Designing a minibinder against a universal stress protein from Chloroflexota

Target sequence: MALFGRFQMINKILVPLDGSEFAERVLPFAQELGAKLNAQLMLLWVLHPLIVMSDYDNESYRNLAAQEEIEAGSYLQARREELEEAGLKVNMTLLEGHVADAIVDMACQEEVDLIMMSTHGRSGPDRWIHGSVATKVLQQAPCPVFLVGKQNDGCQKT

Starting binder: MLRIIKSFREFKVEIETDDDGDFEISFYYNDEYEAIVYWKSSNEPEPEVEPFLEMFEAAMEENQ

In silico complex, binder last:
Amino acid sequence: MALFGRFQMINKILVPLDGSEFAERVLPFAQELGAKLNAQLMLLWVLHPLIVMSDYDNESYRNLAAQEEIEAGSYLQARREELEEAGLKVNMTLLEGHVADAIVDMACQEEVDLIMMSTHGRSGPDRWIHGSVATKVLQQAPCPVFLVGKQNDGCQKT
Amino acid sequence: MLRIIKSFREFKVEIETDDDGDFEISFYYNDEYEAIVYWKSSNEPEPEVEPFLEMFEAAMEENQ
């Protein structure tokens, strides 16, 4: 079987993040695999698209968008520094758009070898039922997809 | 369909393939379903499974 007689070098791993503890569940897995394969990690935060509502709301909305960009950059920089201290090669990217589309587009454009992300899923011997982002990524991804999830939502702060 | 199950201590991995060459690697810790890799036959050549097993083992021990 091809599982044991052929292999591909995994050199680039895309890691979508959104600042939540849920999305960060993938980081220990990405760190371990990246170290074992000497792969680059590409951290991605997808910014919400700018939505123009009305003239009265334009300045407030732009201020909120600017704050998200600052938050995302600061967050990814901190995660990059932690991962680089652990010995990995890491870069970071901010993209604006719809989350699943941005993930797929970046994986294609950068020739990503593996996408690693968190998902909500049903555990057990049956099939996983994934959230809408993961489902769309699985349908369109140009590469393998690693999903980590938790059946019982034990949401705890670090 | 081919199914391979490997178990070691608290870890279990189930590898399933179909006739089209698609495969999934399901990862369990203490009988809880933790992660999955989806690999389509249209993707690049398949990776070695051993790095994924070692990654899963290390990540679960570090986070417990």

All structures and binding outcomes here are computed, not measured.

1. Binder Tyr28 grazes target Pro125, while binder Glu48 and Phe56 rest on target Phe7 and Phe29. What follows from Tyr28 to His, Glu48 to Tyr and Phe56 to Asn? Result: The predicted effect is strongly negative, and no reliable complex emerges. Losing the aromatic contact with Phe29 may contribute. The starting binder remains the best design so far.

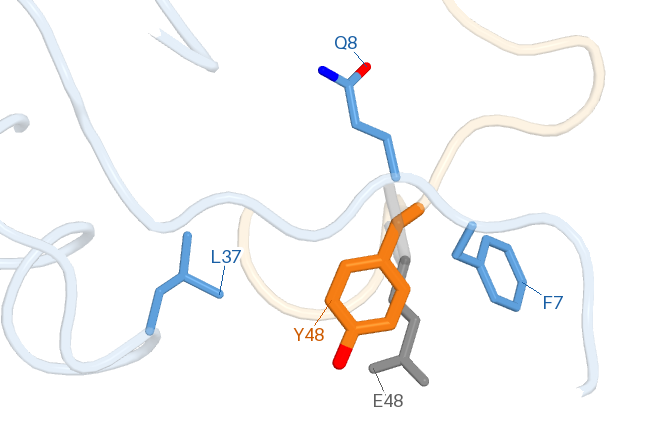
Glu48 to Tyr near target Phe7, Gln8 and Leu37, with old side chains in gray, new in orange and target residues in blue. Only one of the repeated predictions is pictured each time, with dashes for its possible hydrogen bonds; the discussion ignores those that don't recur across predictions.

2. Binder Glu24 brushes target Arg127, and Met60 in the binder's helix lies against target Phe29. How do Glu24 to Asp and Met60 to Ala fare? Result: They are expected to reduce affinity and are dropped. Asp24 forms a salt bridge with Arg127, but Ala60 no longer reaches Phe29, perhaps the costlier change.

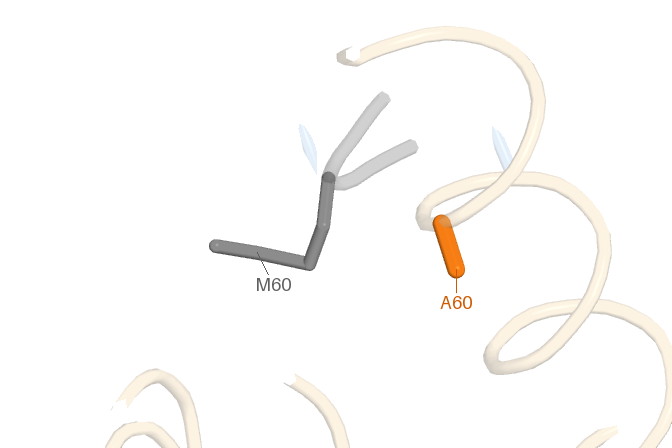
Met60 to Ala, with the old binder overlaid on the new pose and no target residue near enough to draw.

3. Binder Trp39, ending the fourth strand, touches target Pro144, and binder Asn43, in the following loop, touches target Cys143 and Pro144. What about Trp39 to Lys with Asn43 to Gln? Result: The pair is predicted to be highly deleterious, leaving the binding mode unresolved, and is discarded. Lysine probably substitutes poorly for a flat ring against proline.

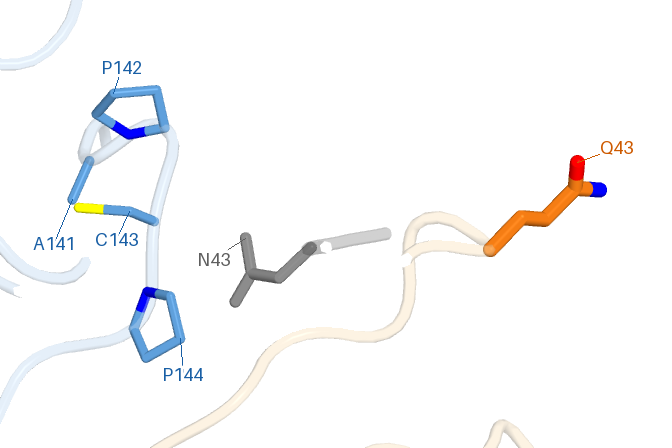
Asn43 to Gln, overlaid on the earlier pose beside target Ala141, Pro142, Cys143 and Pro144.

4. Binder Tyr38 hydrogen-bonds to target His130, contacts Leu138 and Leu147, and pairs with the Val145 backbone. Binder Tyr28 grazes target Pro125, and binder Ala58 meets target Glu32. What do Tyr28 to Leu, Tyr38 to Glu and Ala58 to Thr do? Result: They are expected to reduce affinity sharply and are rejected. No dependable pose is found, possibly because Glu38 would put a charge among leucines.

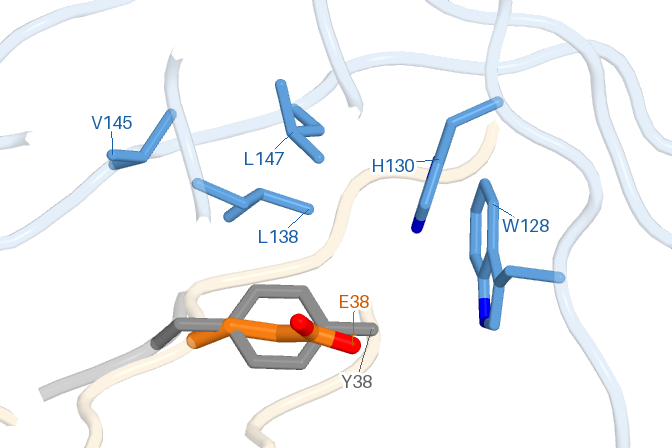
Tyr38 to Glu near target Trp128, His130, Leu138, Val145 and Leu147.

5. Binder Glu24 brushes target Arg127, and binder Pro51 and Glu54, in the helix, touch target Leu37 and Lys36. How do Glu24 to Asp, Pro51 to Ala and Glu54 to Asp compare? Result: The predicted effect is severely negative, with no trustworthy complex, so none is kept. Asp24 allowed docking in step 2, which casts suspicion on the two smaller helix residues.

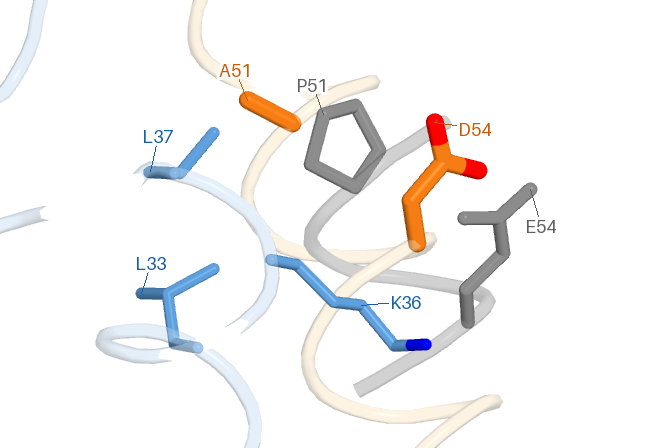
Pro51 to Ala and Glu54 to Asp, overlaid on the earlier pose near target Leu33, Lys36 and Leu37.

6. Binder Leu2, in the first strand, has no lasting target contact, while binder Val37, in the fourth, sits against target Phe146. What happens with Leu2 to Tyr and Val37 to Thr? Result: This variant is predicted to be very deleterious and is set aside, its placement uncertain. Threonine's hydroxyl may suit the hydrophobic site poorly, or Tyr2 may disturb the binder's fold.

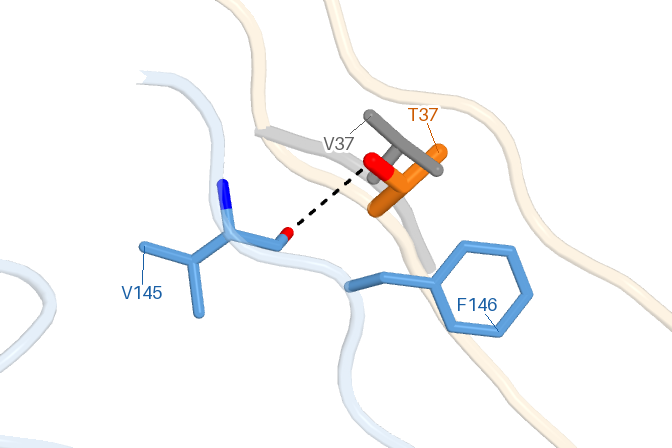
Val37 to Thr beside target Val145 and Phe146.

7. Late in the binder's helix, Met60 touches target Phe29 and Asn63 touches target Pro28. What is the effect of Met60 to Leu and Asn63 to Val? Result: Affinity is expected to fall, so neither stays. Both keep their partners, but binder Phe27 loses target Phe146 and binder Phe52 trades target Leu114 for Phe146. The branched side chains may shift the helix.

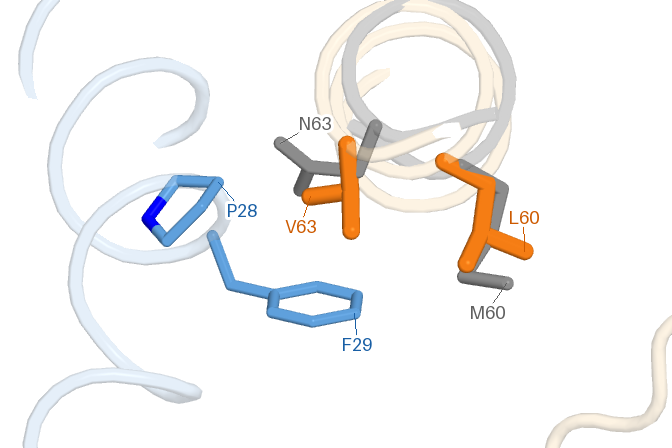
Asn63 to Val and Met60 to Leu near target Pro28 and Phe29.

8. Binder Ile15, in the second strand, makes no stable target contact, and binder Phe23, in the third, touches target Leu3. What comes of Ile15 to Val and Phe23 to Leu? Result: The pair is predicted to be neutral and is not adopted. The Leu3 contact disappears, as does that between binder Phe27 and target Phe146, suggesting both are dispensable.

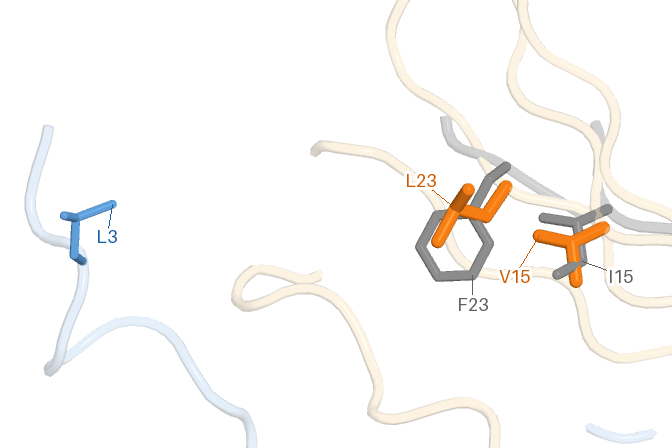
Phe23 to Leu and Ile15 to Val, with target Leu3.

9. Binder Glu46, in the loop, makes a backbone hydrogen bond with target Gln8, and binder Ala59 nestles against target Pro28 and Phe29. How do Glu46 to Tyr and Ala59 to Pro perform? Result: A large loss of affinity is expected, no credible pose appears, and both are dropped. Proline lacks an amide hydrogen and probably disrupts the helix.

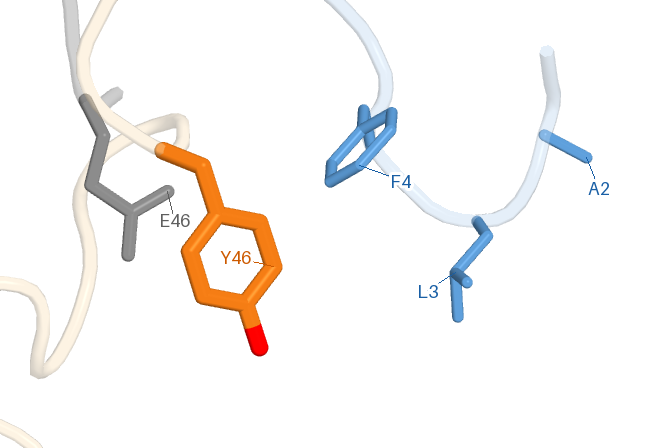
Glu46 to Tyr near target Ala2, Leu3 and Phe4.

10. In the binder's loop, Asn43 touches target Cys143 and Pro144, and Pro45 touches target Gln8. What do Asn43 to Gln and Pro45 to Thr bring? Result: The predicted effect is positive, making this the best design so far. Gln43 adds a hydrogen bond to the target Pro142 backbone. Thr45 contacts target Arg6, Phe7 and Gln8, hydrogen-bonding to the last, and binder Glu46 gains a backbone bond with Arg6. Removing proline may let the loop fit this segment more closely. Since Gln43 is tolerated here, Lys39 looks the likelier problem in step 3.

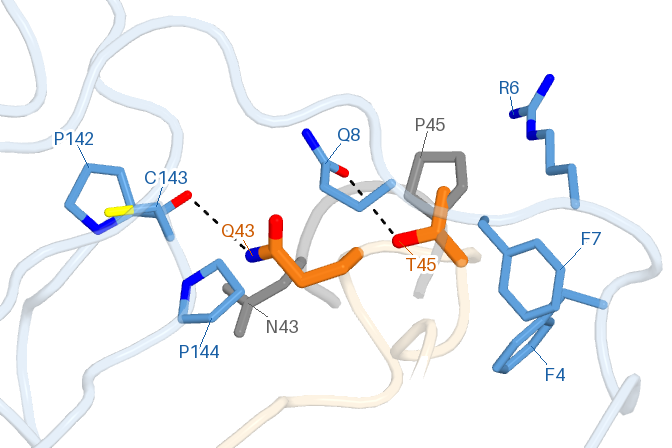
Asn43 to Gln and Pro45 to Thr among target Arg6, Phe7, Gln8, Pro142, Cys143 and Pro144.

11. On the binder's fourth strand, Tyr33 touches target Ser123 and Trp128, and Glu34 pairs with the target Gly149 backbone. What about Tyr33 to Lys and Glu34 to Ile? Result: Together they are expected to enhance affinity, and both are carried forward. Lys33 retains only Trp128, Ile34 keeps the backbone bond, and binder Gln43 loses its bond to target Pro142. These contacts do not explain the gain, though isoleucine's preference for strands might help.

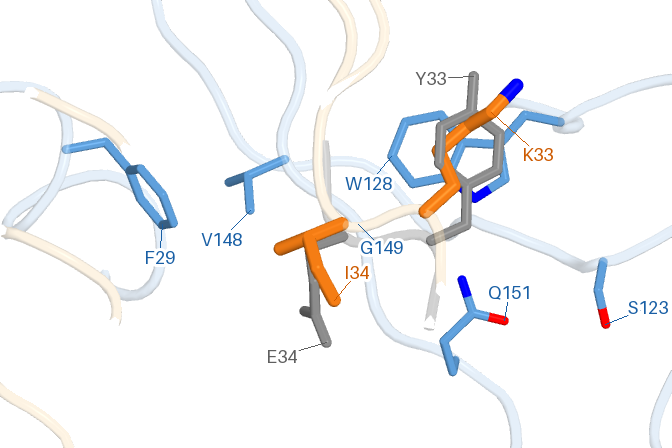
Tyr33 to Lys and Glu34 to Ile near target Phe29, Ser123, Trp128 and Gly149.

12. Binder Tyr38 now touches target Leu138 and pairs with Val145, while binder Trp39 rests on target Pro144. How do Tyr38 to Phe and Trp39 to Tyr compare? Result: They are predicted to be neutral and are not retained. Both rings keep their contacts, although the binder's loop loses contacts with target Arg6. Aromatic character seems to matter more than the particular ring.

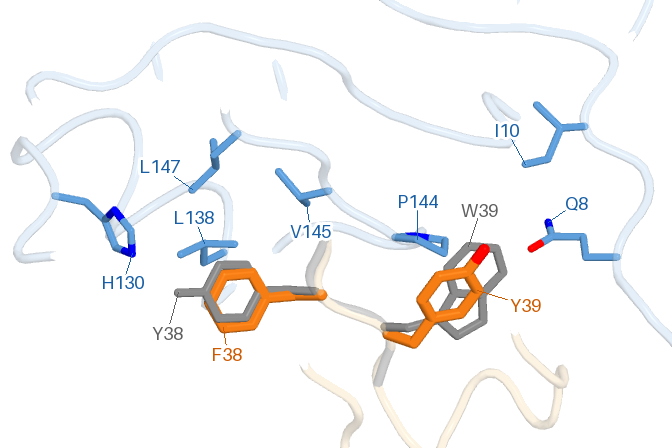
Tyr38 to Phe and Trp39 to Tyr near target Leu138, Pro144, Val145 and Leu147.

13. Binder Ala35, on the fourth strand, faces target Phe146 and Val148, and binder Pro47, in the loop, skims target Phe7. What follows from Ala35 to Leu and Pro47 to Val? Result: The predicted effect is negative, and the pair is discarded. Leu35 reaches target Phe29 and Val47 meets target Pro144, but binder Thr45 and Glu46 lose contacts with target Arg6. A rearranged loop may outweigh the added packing.

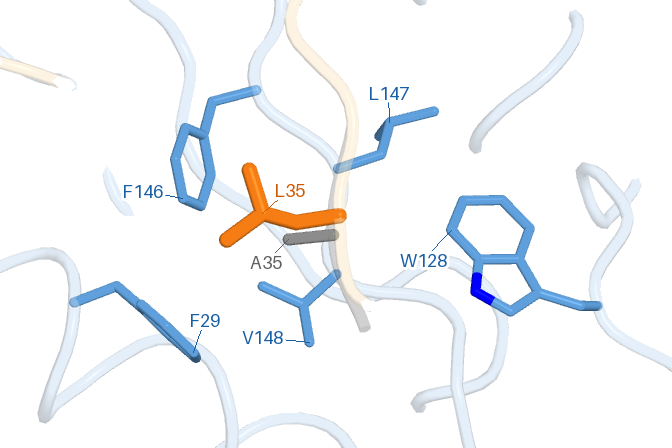
Ala35 to Leu near target Phe29, Phe146 and Val148.

14. Binder Glu46 now touches target Leu3 and Phe7 and bonds to the backbones of Leu3, Arg6 and Gln8. Binder Tyr38 contacts target Leu138 and Val145, and binder Ala58 touches target Glu32. What do Tyr38 to Phe, Glu46 to Tyr and Ala58 to Asp do? Result: They are expected to reduce affinity, and none stays. Phe38 keeps its contacts, while Tyr46 gives up Leu3 and Phe7 for target Phe4. Asp58 takes over binder Glu54's salt bridge with target Lys36 but sits near the negative Glu32. Either the lost Leu3 bond or charge repulsion could be responsible.

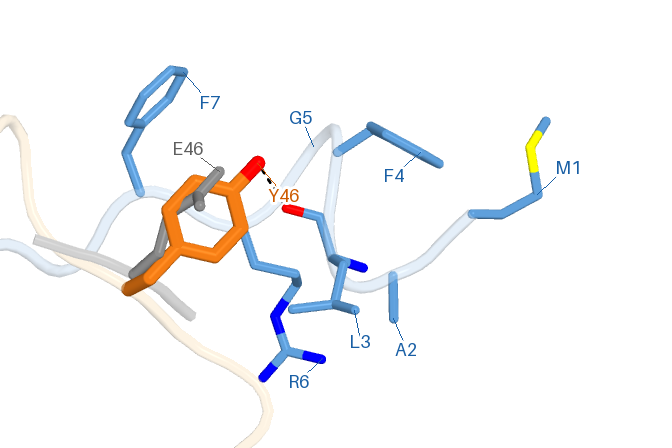
Glu46 to Tyr beside target Leu3, Phe4, Arg6 and Phe7.

15. The binder's own Glu32, on the fourth strand, grazes target Gln151, and binder Phe56 lies on target Phe29. How do Glu32 to Ala and Phe56 to Leu fare? Result: The pair is predicted to be deleterious and is dropped. Ala32 has no lasting contact, and Leu56 touches target Phe29 and Phe146. Binder Met60 leaves Phe29 and binder Glu46 loses its bond to target Arg6, so the cost may come from subtle repositioning.

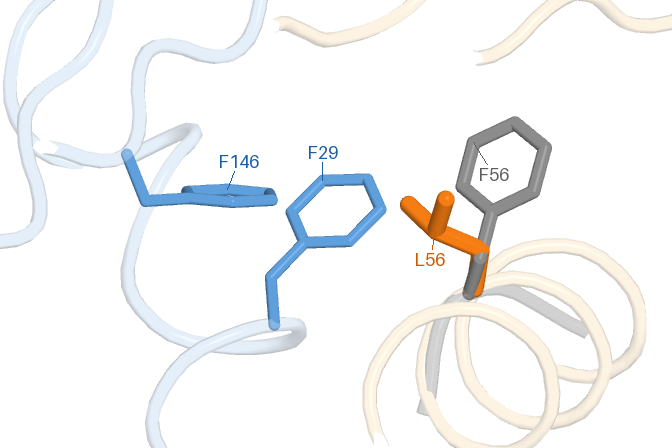
Phe56 to Leu near target Phe29 and Phe146.

16. Binder Ala35 faces target Phe146 and Val148, binder Gln43 touches target Cys143, and binder Glu54 forms a salt bridge with target Lys36. What comes of Ala35 to Phe, Gln43 to Met and Glu54 to Gln? Result: The combination is predicted to be beneficial and becomes the best design so far. Phe35 and binder Ile34 reach target Phe29, while Met43 spans target Pro142, Cys143 and Pro144. Gln54 still touches Lys36, without the salt bridge. The new hydrophobic packing probably outweighs lost contacts at binder Val37, Ala59 and Met60.

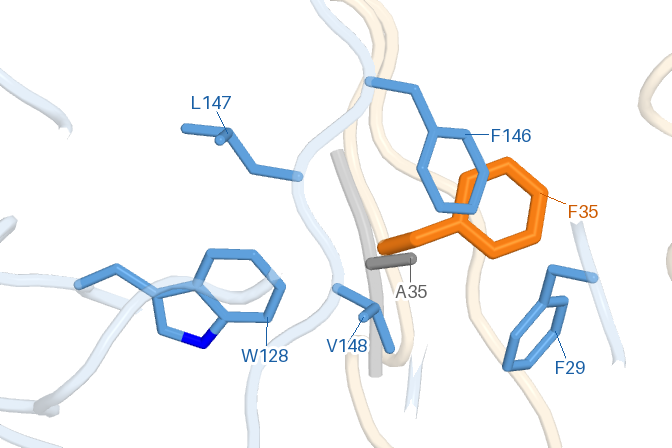
Ala35 to Phe near target Phe29, Phe146 and Val148.

17. Binder Phe35 contacts target Phe29, Phe146 and Val148, and binder Tyr38 contacts target Leu138 and Val145. What happens with Phe35 to Ala and Tyr38 to Phe? Result: Affinity is expected to decline, so both are rejected. Phe38 adds target Leu147, but binder positions 34 and 35 lose Phe29. Since Phe38 belonged to a neutral pair in step 12, removing the ring at 35 is the likelier cause.

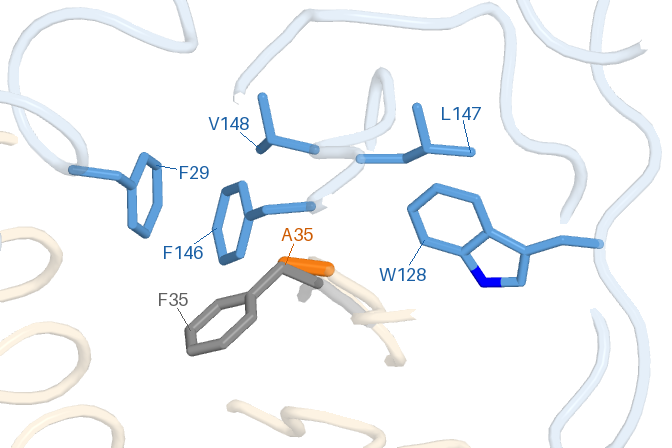
Phe35 to Ala near target Phe29, Phe146 and Val148.

18. Binder Phe35 and Tyr38 have those same contacts, and binder Ala58 touches target Glu32. What if Phe35 to Ala and Tyr38 to Phe are joined by Ala58 to Asp? Result: The predicted effect is negative, and the variant is set aside. The strand again loses target Phe29. Asp58 pairs with target Lys36 but lies close to Glu32, so attraction and repulsion may offset each other.

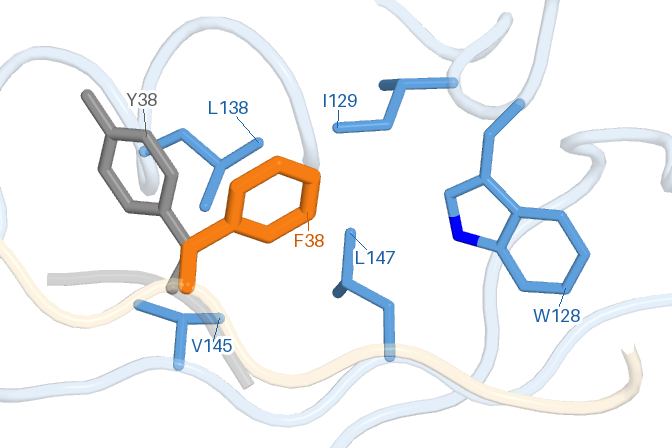
Tyr38 to Phe near target Trp128, Leu138, Val145 and Leu147.

19. In the binder's loop, Ser41 brushes target Phe4. Binder Glu46 touches target Ala2, Leu3, Phe4 and Phe7 and bonds to the backbones of Leu3, Arg6 and Gln8. What about Ser41 to Ile and Glu46 to Met? Result: They are expected to reduce affinity and are not kept. Ile41 makes no lasting contact, and Met46 retains only Phe4, Phe7 and the Gln8 bond. Methionine probably cannot replace the carboxylate as a hydrogen-bond acceptor.

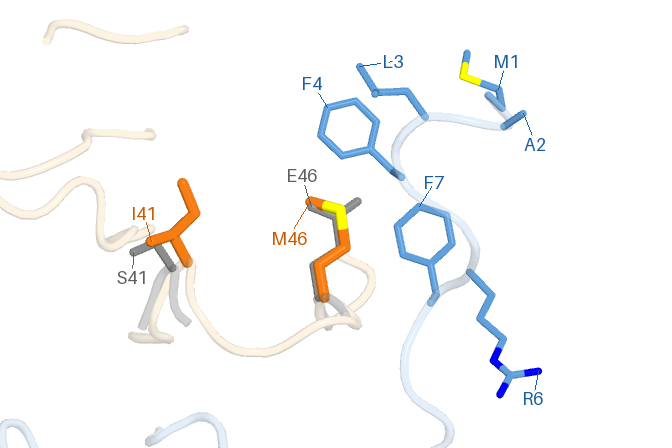
Glu46 to Met and Ser41 to Ile near target Leu3, Phe4, Arg6 and Phe7.

The best design overall comes from step 16 and is predicted, with a confidently modelled interface, to bind far better than the start. It carries Tyr33 to Lys, Glu34 to Ile, Ala35 to Phe, Asn43 to Met, Pro45 to Thr and Glu54 to Gln.

Final binder: MLRIIKSFREFKVEIETDDDGDFEISFYYNDEKIFIVYWKSSMETEPEVEPFLQMFEAAMEENQ

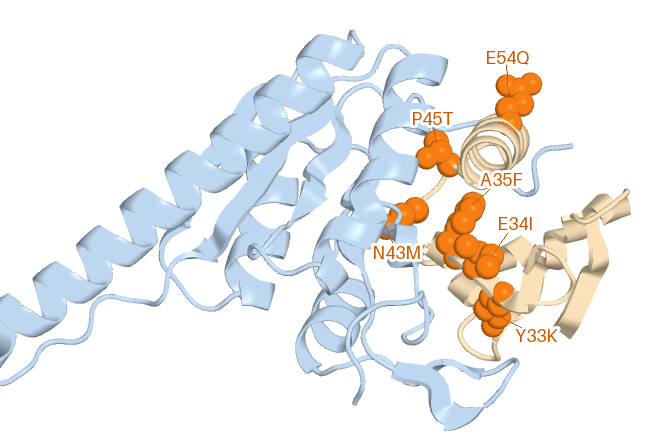
The final complex, with the target pale blue, the binder pale orange and side chains changed from the start as orange spheres.

No mutation was tested alone, so individual preferences are inferred. The predictions favor a binder strand, residues 34 to 38, that pairs with the backbones of target Val145, Leu147 and Gly149. They favor hydrophobic side chains along it, with Phe35 reaching target Phe29, Phe146 and Val148, and aromatic rings at 38 and 39 against target Leu138 and Pro144.

In the binder's loop, the predictions favor Met43 over target Pro142 to Pro144, with Thr45 and Glu46 holding the target's N-terminal segment. In the helix, binder Phe52 and Met55 cover the hydrophobic surface around target Leu33 and Phe146. The predictions argue against charges at binder positions 38 and 39, polar replacements at 37 and 56, proline at 59, and giving up the carboxylate at 46. Variants that added a salt bridge at the interface's edge were still predicted to bind more weakly, so packing and backbone pairing should come first.